# Reviewing a minibinder against a HIT-like protein

A loop proline, flanked by isoleucine and cysteine and with lysines nearby, marked the site on the HIT-like protein covered by this 88-residue minibinder.

Target sequence: MYNDNNIFAKILKGEIPCKKVYEDDYALSFHDINPKAPVHVLVVPKGKFTCFTDFALTSDKDFMEGYLKAIEKTADELGLNKDGYRIVFNNGKNGGQEVPHLHAHILGGKALAF

Starting binder: NVEEEIKEDLEMQKRLLKYYKREAKEAEEAYKKGGKKEAEEIVKELAEDVAYFHKRYPNKKDVQILHDAHHKVFGGGHHFHHFFKLLQ

The two are predicted to dock like this:
Amino acid sequence: MYNDNNIFAKILKGEIPCKKVYEDDYALSFHDINPKAPVHVLVVPKGKFTCFTDFALTSDKDFMEGYLKAIEKTADELGLNKDGYRIVFNNGKNGGQEVPHLHAHILGGKALAF
Amino acid sequence: NVEEEIKEDLEMQKRLLKYYKREAKEAEEAYKKGGKKEAEEIVKELAEDVAYFHKRYPNKKDVQILHDAHHKVFGGGHHFHHFFKLLQ
Repeated sequence: MYNDNNIFAKILKGEIPCKKVYEDDYALSFHDINPKAPVHVLVVPKGKFTCFTDFALTSDKDFMEGYLKAIEKTADELGLNKDGYRIVFNNGKNGGQEVPHLHAHILGGKALAF
Repeated sequence: NVEEEIKEDLEMQKRLLKYYKREAKEAEEAYKKGGKKEAEEIVKELAEDVAYFHKRYPNKKDVQILHDAHHKVFGGGHHFHHFFKLLQ
């Protein structure tokens, strides 16, 4: 089910470059190449999780905590805590997920319409 | 600032081209060793990677690298030309 050669897997392996924001043992975050807001960053877990459902059902407590904290640390690194930001998980086809490796979108830098 | 953003974009394009060249070479080497299925998979993955970055980081060399690898592994002709139009 998990494709080891998806583009985010290649970024995690260091085979494809990215504009890094934050990295720890649980996650890597980097700028989206087609930003939909003044700040648009992706946070990918360092694990073989295809989507949010997969992560919720198969990850352990340490990974859940570590990934969630990496999302907050990414937002903090981007200076978004004062004015706020949105976290989005696009899950599956109807959610608009295009890469089958779990990623959170962080959107900020302006007021966001729904 | 704008000057720094332009430098970052050029550096990204350079790093992507280096990656594309490496992947194309790997496909060619796999093909020469008789690994046609392996070579085909590498070219398909390269095509996905080029398609992902091409809109943001367009470069004539990225499409040319893909075209040459596709030709060596799948053969030339109209199939790549139509594929290239879909990338744009």

All structures and binding changes were computed predictions, not laboratory measurements.

At the start, the binder's first helix lay along the target loop from Glu15 to Lys19, around Pro17. Its second helix faced target Asn5, Ile7, Lys10, Ile16 and Ile33. Each design was made from the current lead, the best binder up to that point.

## Asp9Pro, Arg15Ala, Tyr52Phe and Arg56His

The predicted binding call for these mutations was a loss. Asp9 had formed a salt bridge with target Lys19, while the other residues lay against target Pro17, Ile7 or Ile33. The variant could not be placed reliably. Proline removed a charge and may have distorted the first helix, though its effect was not isolated.

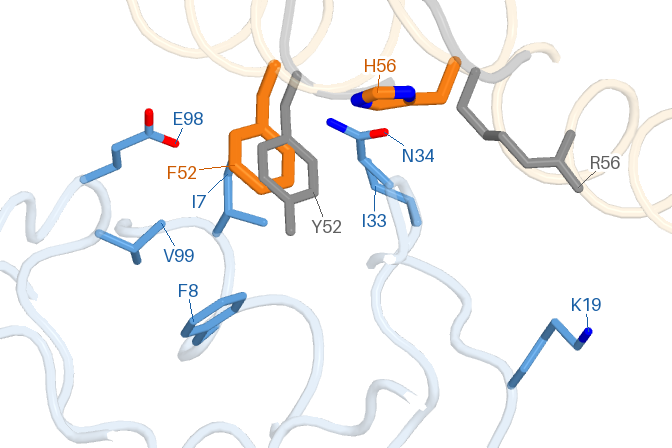
Tyr52Phe and Arg56His near target Ile7, Lys19 and Ile33, with old side chains gray, new ones orange and target residues blue. Only one of the repeated predictions is pictured each time, with dashes for its possible hydrogen bonds; only those that persist from model to model count as bonds in the text.

## Glu8Lys, Met12Ala, Asp49Ala and Phe53Pro

This form of the binder was predicted to grip the target far less tightly. Met12 had covered target Pro17, Cys18 and Lys19, and Phe53 had met target Ile7, Ile16 and Ile33. No dependable arrangement emerged, plausibly because both helices lost hydrophobic bulk and the second acquired a proline.

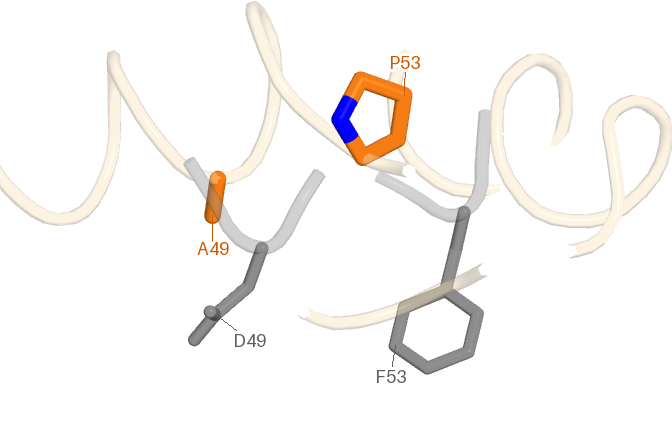
Phe53Pro and Asp49Ala, with the old binder overlaid on the new pose.

## Tyr19Ala, Arg22Asn and Arg56Glu

This variant's computed affinity decreased sharply. Binder Tyr19 had hydrogen-bonded to target Lys10 and rested on target Glu15 and Ile16, while binder Arg22 bonded to that glutamate's backbone. Shorter side chains may have released this end of the loop, but the new geometry was uncertain.

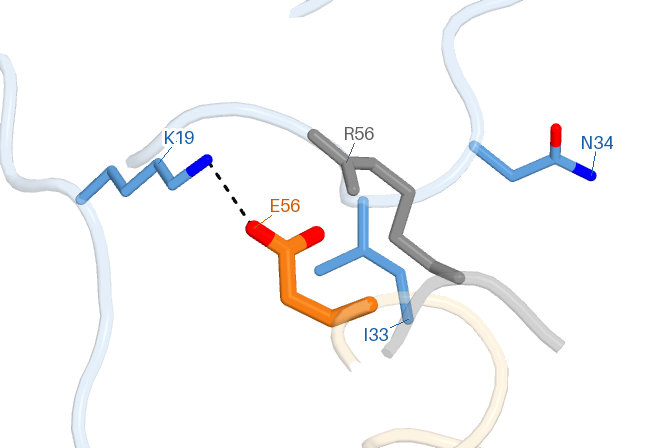
Arg56Glu with target Lys19, Ile33 and Asn34.

## Asp9Trp, Leu16Tyr, Phe53Ser and Tyr57Trp

When these mutations entered the current lead, still the starting binder, modelled binding was greatly weakened. Leu16 had touched target Pro17, and Tyr57 target Ile33. With no trustworthy pose, crowding by larger rings, the loss of Asp9's salt bridge and the removal of Phe53's ring all remained possible causes.

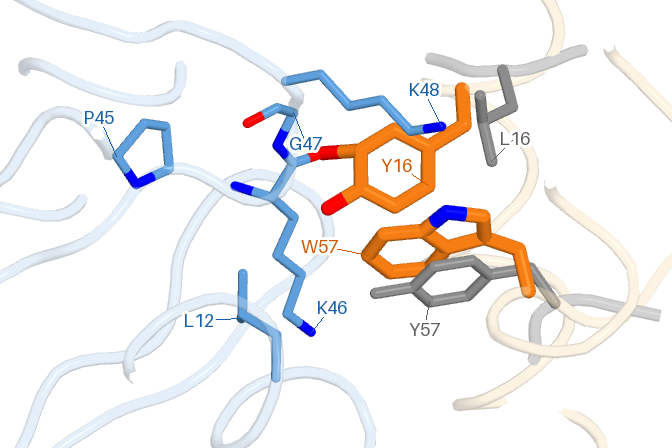
Leu16Tyr and Tyr57Trp near target Leu12, Pro45 and Lys46, with the old binder overlaid on the new pose.

## Arg15Gln, Asp49Val and Lys55Pro

The takeaway for this set was that predicted binding improved greatly. In the second helix, Asp49 had formed a salt bridge with target Lys10; valine instead nestled against target Ile7, Lys10 and Ile16. Those isoleucines and lysine's hydrocarbon stem probably suited a nonpolar partner, although valine was not tested alone.

Gln15 kept the contact with target Pro17, and Pro55 made no lasting contact. Elsewhere, binder Tyr57 gained a hydrogen bond to target Lys19, binder Tyr19 lost its bond to target Lys10, and binder Phe53 left target Ile7. This design became the current lead.

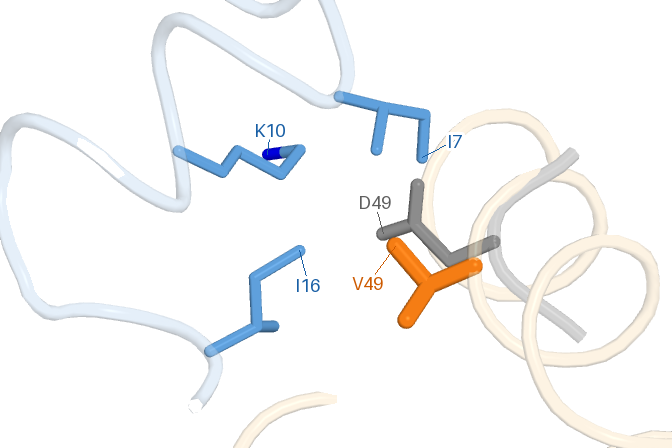
Asp49Val with target Ile7, Lys10 and Ile16.

## Glu5Arg, Met12Lys, Glu48Asp and Val49Leu

With these mutations, the binder was expected to bind far worse. Its placement was unresolved. Glu5 and Met12 had been near target Lys19, so positive charges there may have been repelled, and leucine may have fitted valine's niche poorly.

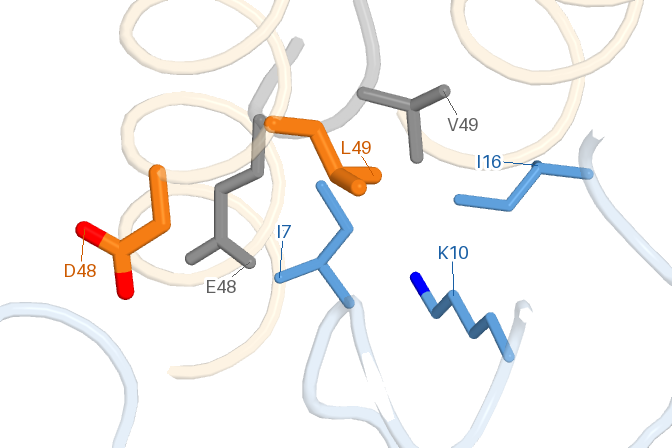
Val49Leu and Glu48Asp with target Ile7, Lys10 and Ile16.

## Tyr19His, Arg56Leu and Tyr57Glu

The computed verdict on this combination was a loss of binding. His19 still lay against target Glu15 and Ile16, adding a hydrogen bond to the glutamate's backbone. Leu56 kept contact with target Ile33 and removed a positive charge beside target Lys19. Glu57, however, lost tyrosine's hold on both target Lys19 and Ile33, which may have outweighed those changes.

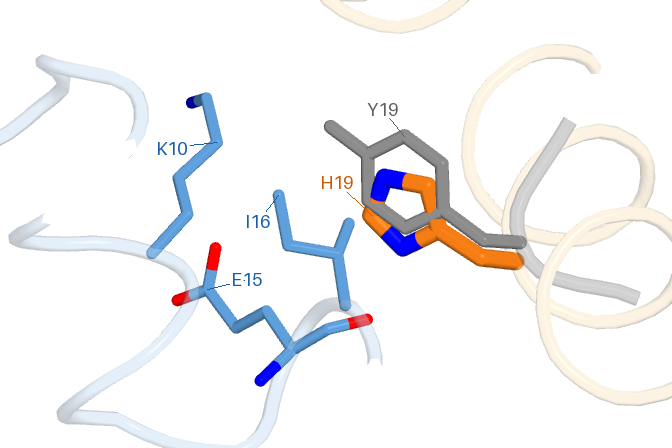
Tyr19His with target Lys10, Glu15 and Ile16.

## Lys18Glu, Glu45Asn, Val49Asp and His67Glu

This form was modelled as gripping less tightly. Asp49 recovered its salt bridge with target Lys10 but gave up valine's packing, supporting the idea that nonpolar contact mattered more there. Other changes clouded the comparison: Asn45 only grazed target Asn5 and Lys10, and binder Tyr57 lost its hydrogen bond to target Lys19. Glu18 and Glu67 had no consistent target partners.

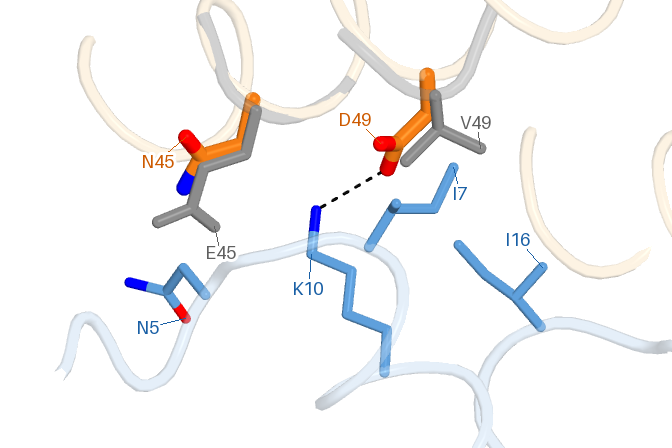
Val49Asp and Glu45Asn with target Asn5, Ile7, Lys10 and Ile16.

## Glu48Gln, Val49Ala and Tyr52Gln

This variant's predicted affinity fell steeply. Val49 and Tyr52 had together covered target Ile7, Lys10, Ile16 and Ile33, whereas Glu48 had only brushed the site. Small alanine and polar glutamine probably covered that patch poorly, though no reliable complex was available to confirm it.

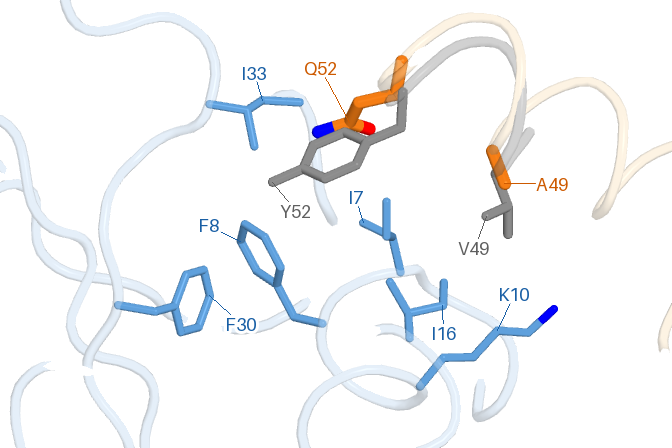
Tyr52Gln and Val49Ala with target Ile7, Lys10, Ile16 and Ile33.

## Lys60Arg, Val73Leu and Phe80His

Introducing these mutations left computed binding essentially unchanged. All lay in the third and fourth helices, without persistent target contact before or after. They were not carried forward.

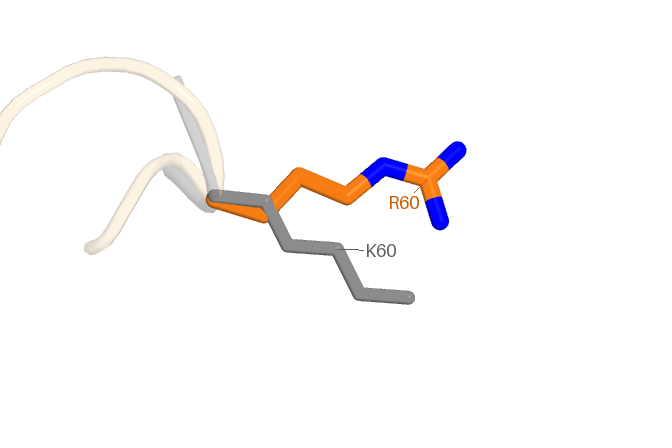
Lys60Arg, with no target residue near enough to draw.

## Glu45Asn, Asn59Ser and Phe74Met

For this set, the upshot was that predicted binding improved. Glu45 had hydrogen-bonded to target Asn5 and formed a salt bridge with target Lys10, yet asparagine scarcely reached either. Ser59, in a loop, and Met74, in the third helix, did not engage the target, so the contacts did not explain the gain. This design became the current lead.

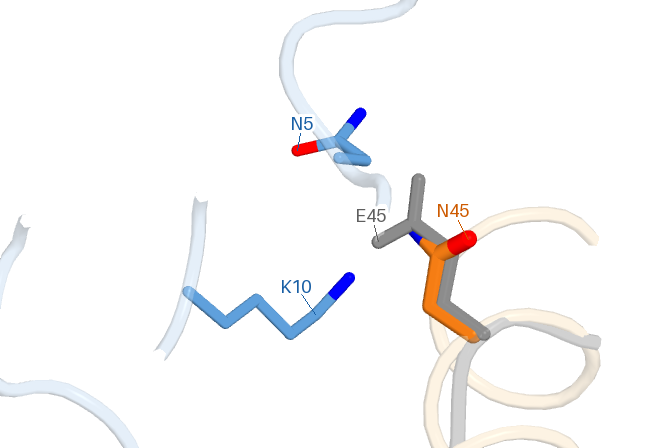
Glu45Asn with target Asn5 and Lys10.

## Leu16Phe, Tyr19Leu and Arg56Lys

Once these mutations were made, the binder was expected to bind much worse. Phe16 reached target Ile16 as well as Pro17, but Leu19 largely withdrew from target Glu15 and Ile16, and Lys56 kept a positive charge beside target Lys19. Binder Asp9 lost its salt bridge, and binder Val49 left target Lys10. New packing by binder Glu8 and Tyr52 apparently did not compensate.

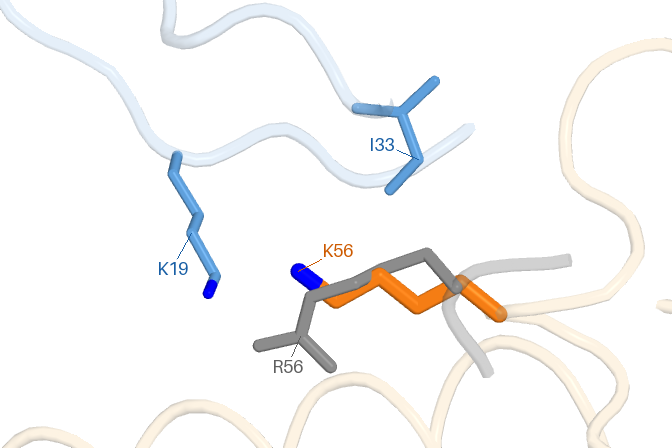
Arg56Lys with target Lys19 and Ile33.

## Asn45Glu, Val63Leu, Ile65Leu and Met74Phe

The modelled binding call for this group was a loss. Glu45 regained its hydrogen bond to target Asn5 and salt bridge with target Lys10, while the third-helix mutations stayed off the interface. The contacts again offered no explanation, although reversing Glu45Asn and Phe74Met together suggested that at least one had helped.

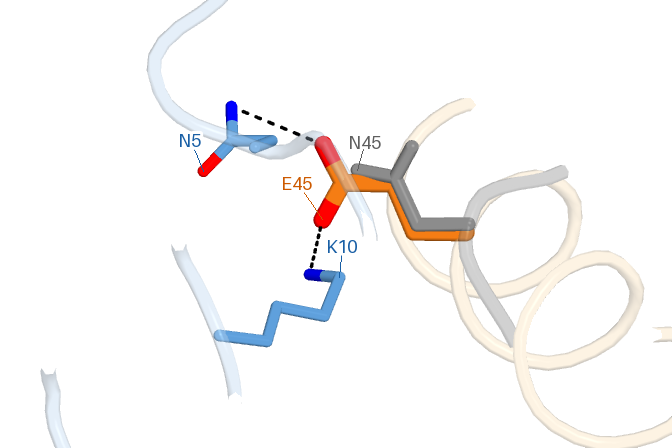
Asn45Glu with target Asn5 and Lys10.

## Pro55Lys, Arg56Ala, His67Glu and His70Phe

This form was predicted to grip more tightly. Ala56 retained contact with target Ile33 without arginine's charge beside target Lys19, and the restored Lys55 leaned on target Asn34. Glu67 and Phe70 made no sustained contact. Reduced repulsion and the removal of a helical proline may both have contributed. This design became the current lead.

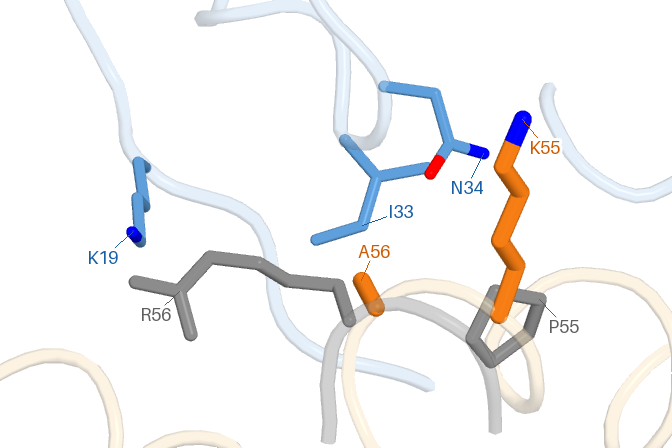
Arg56Ala and Pro55Lys with target Lys19, Ile33 and Asn34.

## Leu16Met, Tyr19Asp and Val49Ile

This variant's computed affinity dropped greatly. Each replaced residue had touched target Ile16, and no credible pose remained. Asp19 exchanged an aromatic ring for a negative charge where target Glu15 had been close, a plausible cause that could not be separated from the milder mutations.

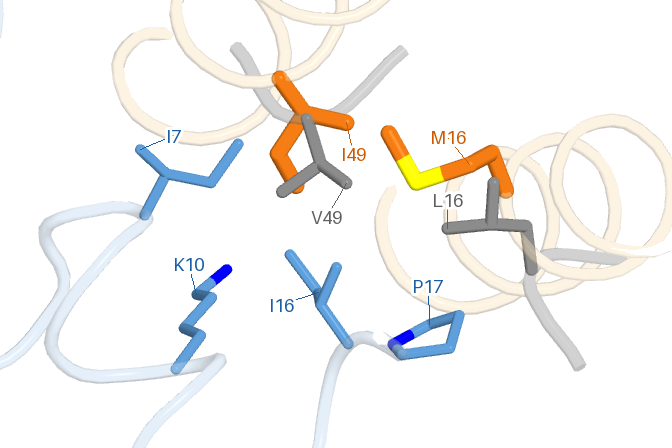
Val49Ile and Leu16Met with target Ile7, Lys10, Ile16 and Pro17.

## Glu8Leu, Lys55Arg and Ala56Gly

When these mutations were introduced, predicted binding was severely weakened. Leu8 lost contact with target Lys19, Arg55 lost target Asn34, and Gly56 hardly reached target Ile33. The binder shifted, its Gln15 bonding to the backbone of target Gly14 and its Phe53 meeting target Pro17. Glycine may also have loosened the second helix.

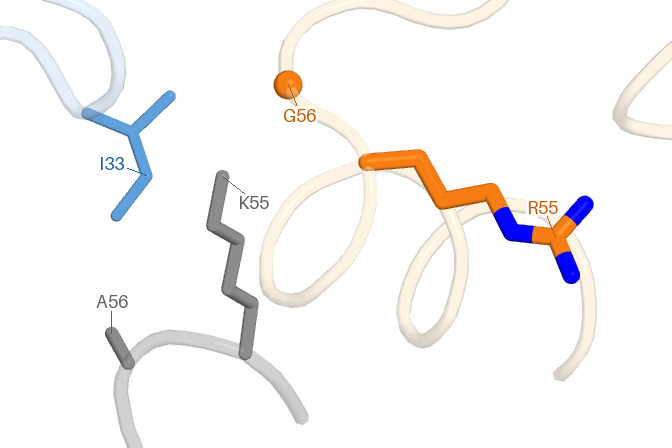
Ala56Gly and Lys55Arg near target Ile33, with the old binder overlaid on the new pose.

## The final design and what the target wanted

The best design overall came from the Pro55Lys, Arg56Ala, His67Glu and His70Phe step, and was predicted to bind far better than the start. It also carried Arg15Gln, Glu45Asn, Asp49Val, Asn59Ser and Phe74Met.

Final binder: NVEEEIKEDLEMQKQLLKYYKREAKEAEEAYKKGGKKEAEEIVKNLAEVVAYFHKAYPSKKDVQILEDAFHKVMGGGHHFHHFFKLLQ

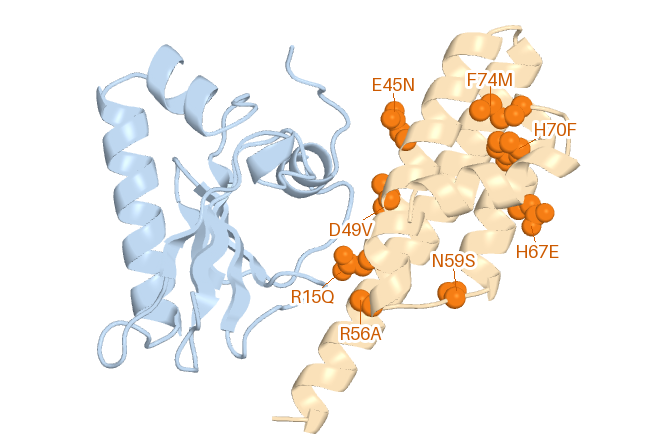
The whole final complex, with the target pale blue, the binder pale orange and side chains that differ from the start as orange spheres.

Because mutations always came in groups, preferences at single positions remained inferences. On the binder's first helix, the predictions favored nonpolar Met12 and Leu16 around target Pro17, aromatic Tyr19 over target Glu15 and Ile16, and acidic Glu8 and Asp9 beside target Lys19.

On the second helix and following loop, they favored compact, nonpolar Val49 and aromatic Tyr52, Phe53 and Tyr57 across target Ile7, Ile16 and Ile33. The binder's edge carried neutral Asn45, Lys55 against target Asn34, and small, uncharged Ala56.

The predictions disfavored designs that stripped away those aromatic rings, returned aspartate to binder position 49, added positive charge near target Lys19, or put proline at binder position 9 or 53 or glycine at 56. Overall, they favored covering the target's proline and isoleucines over forming salt bridges to its Lys10.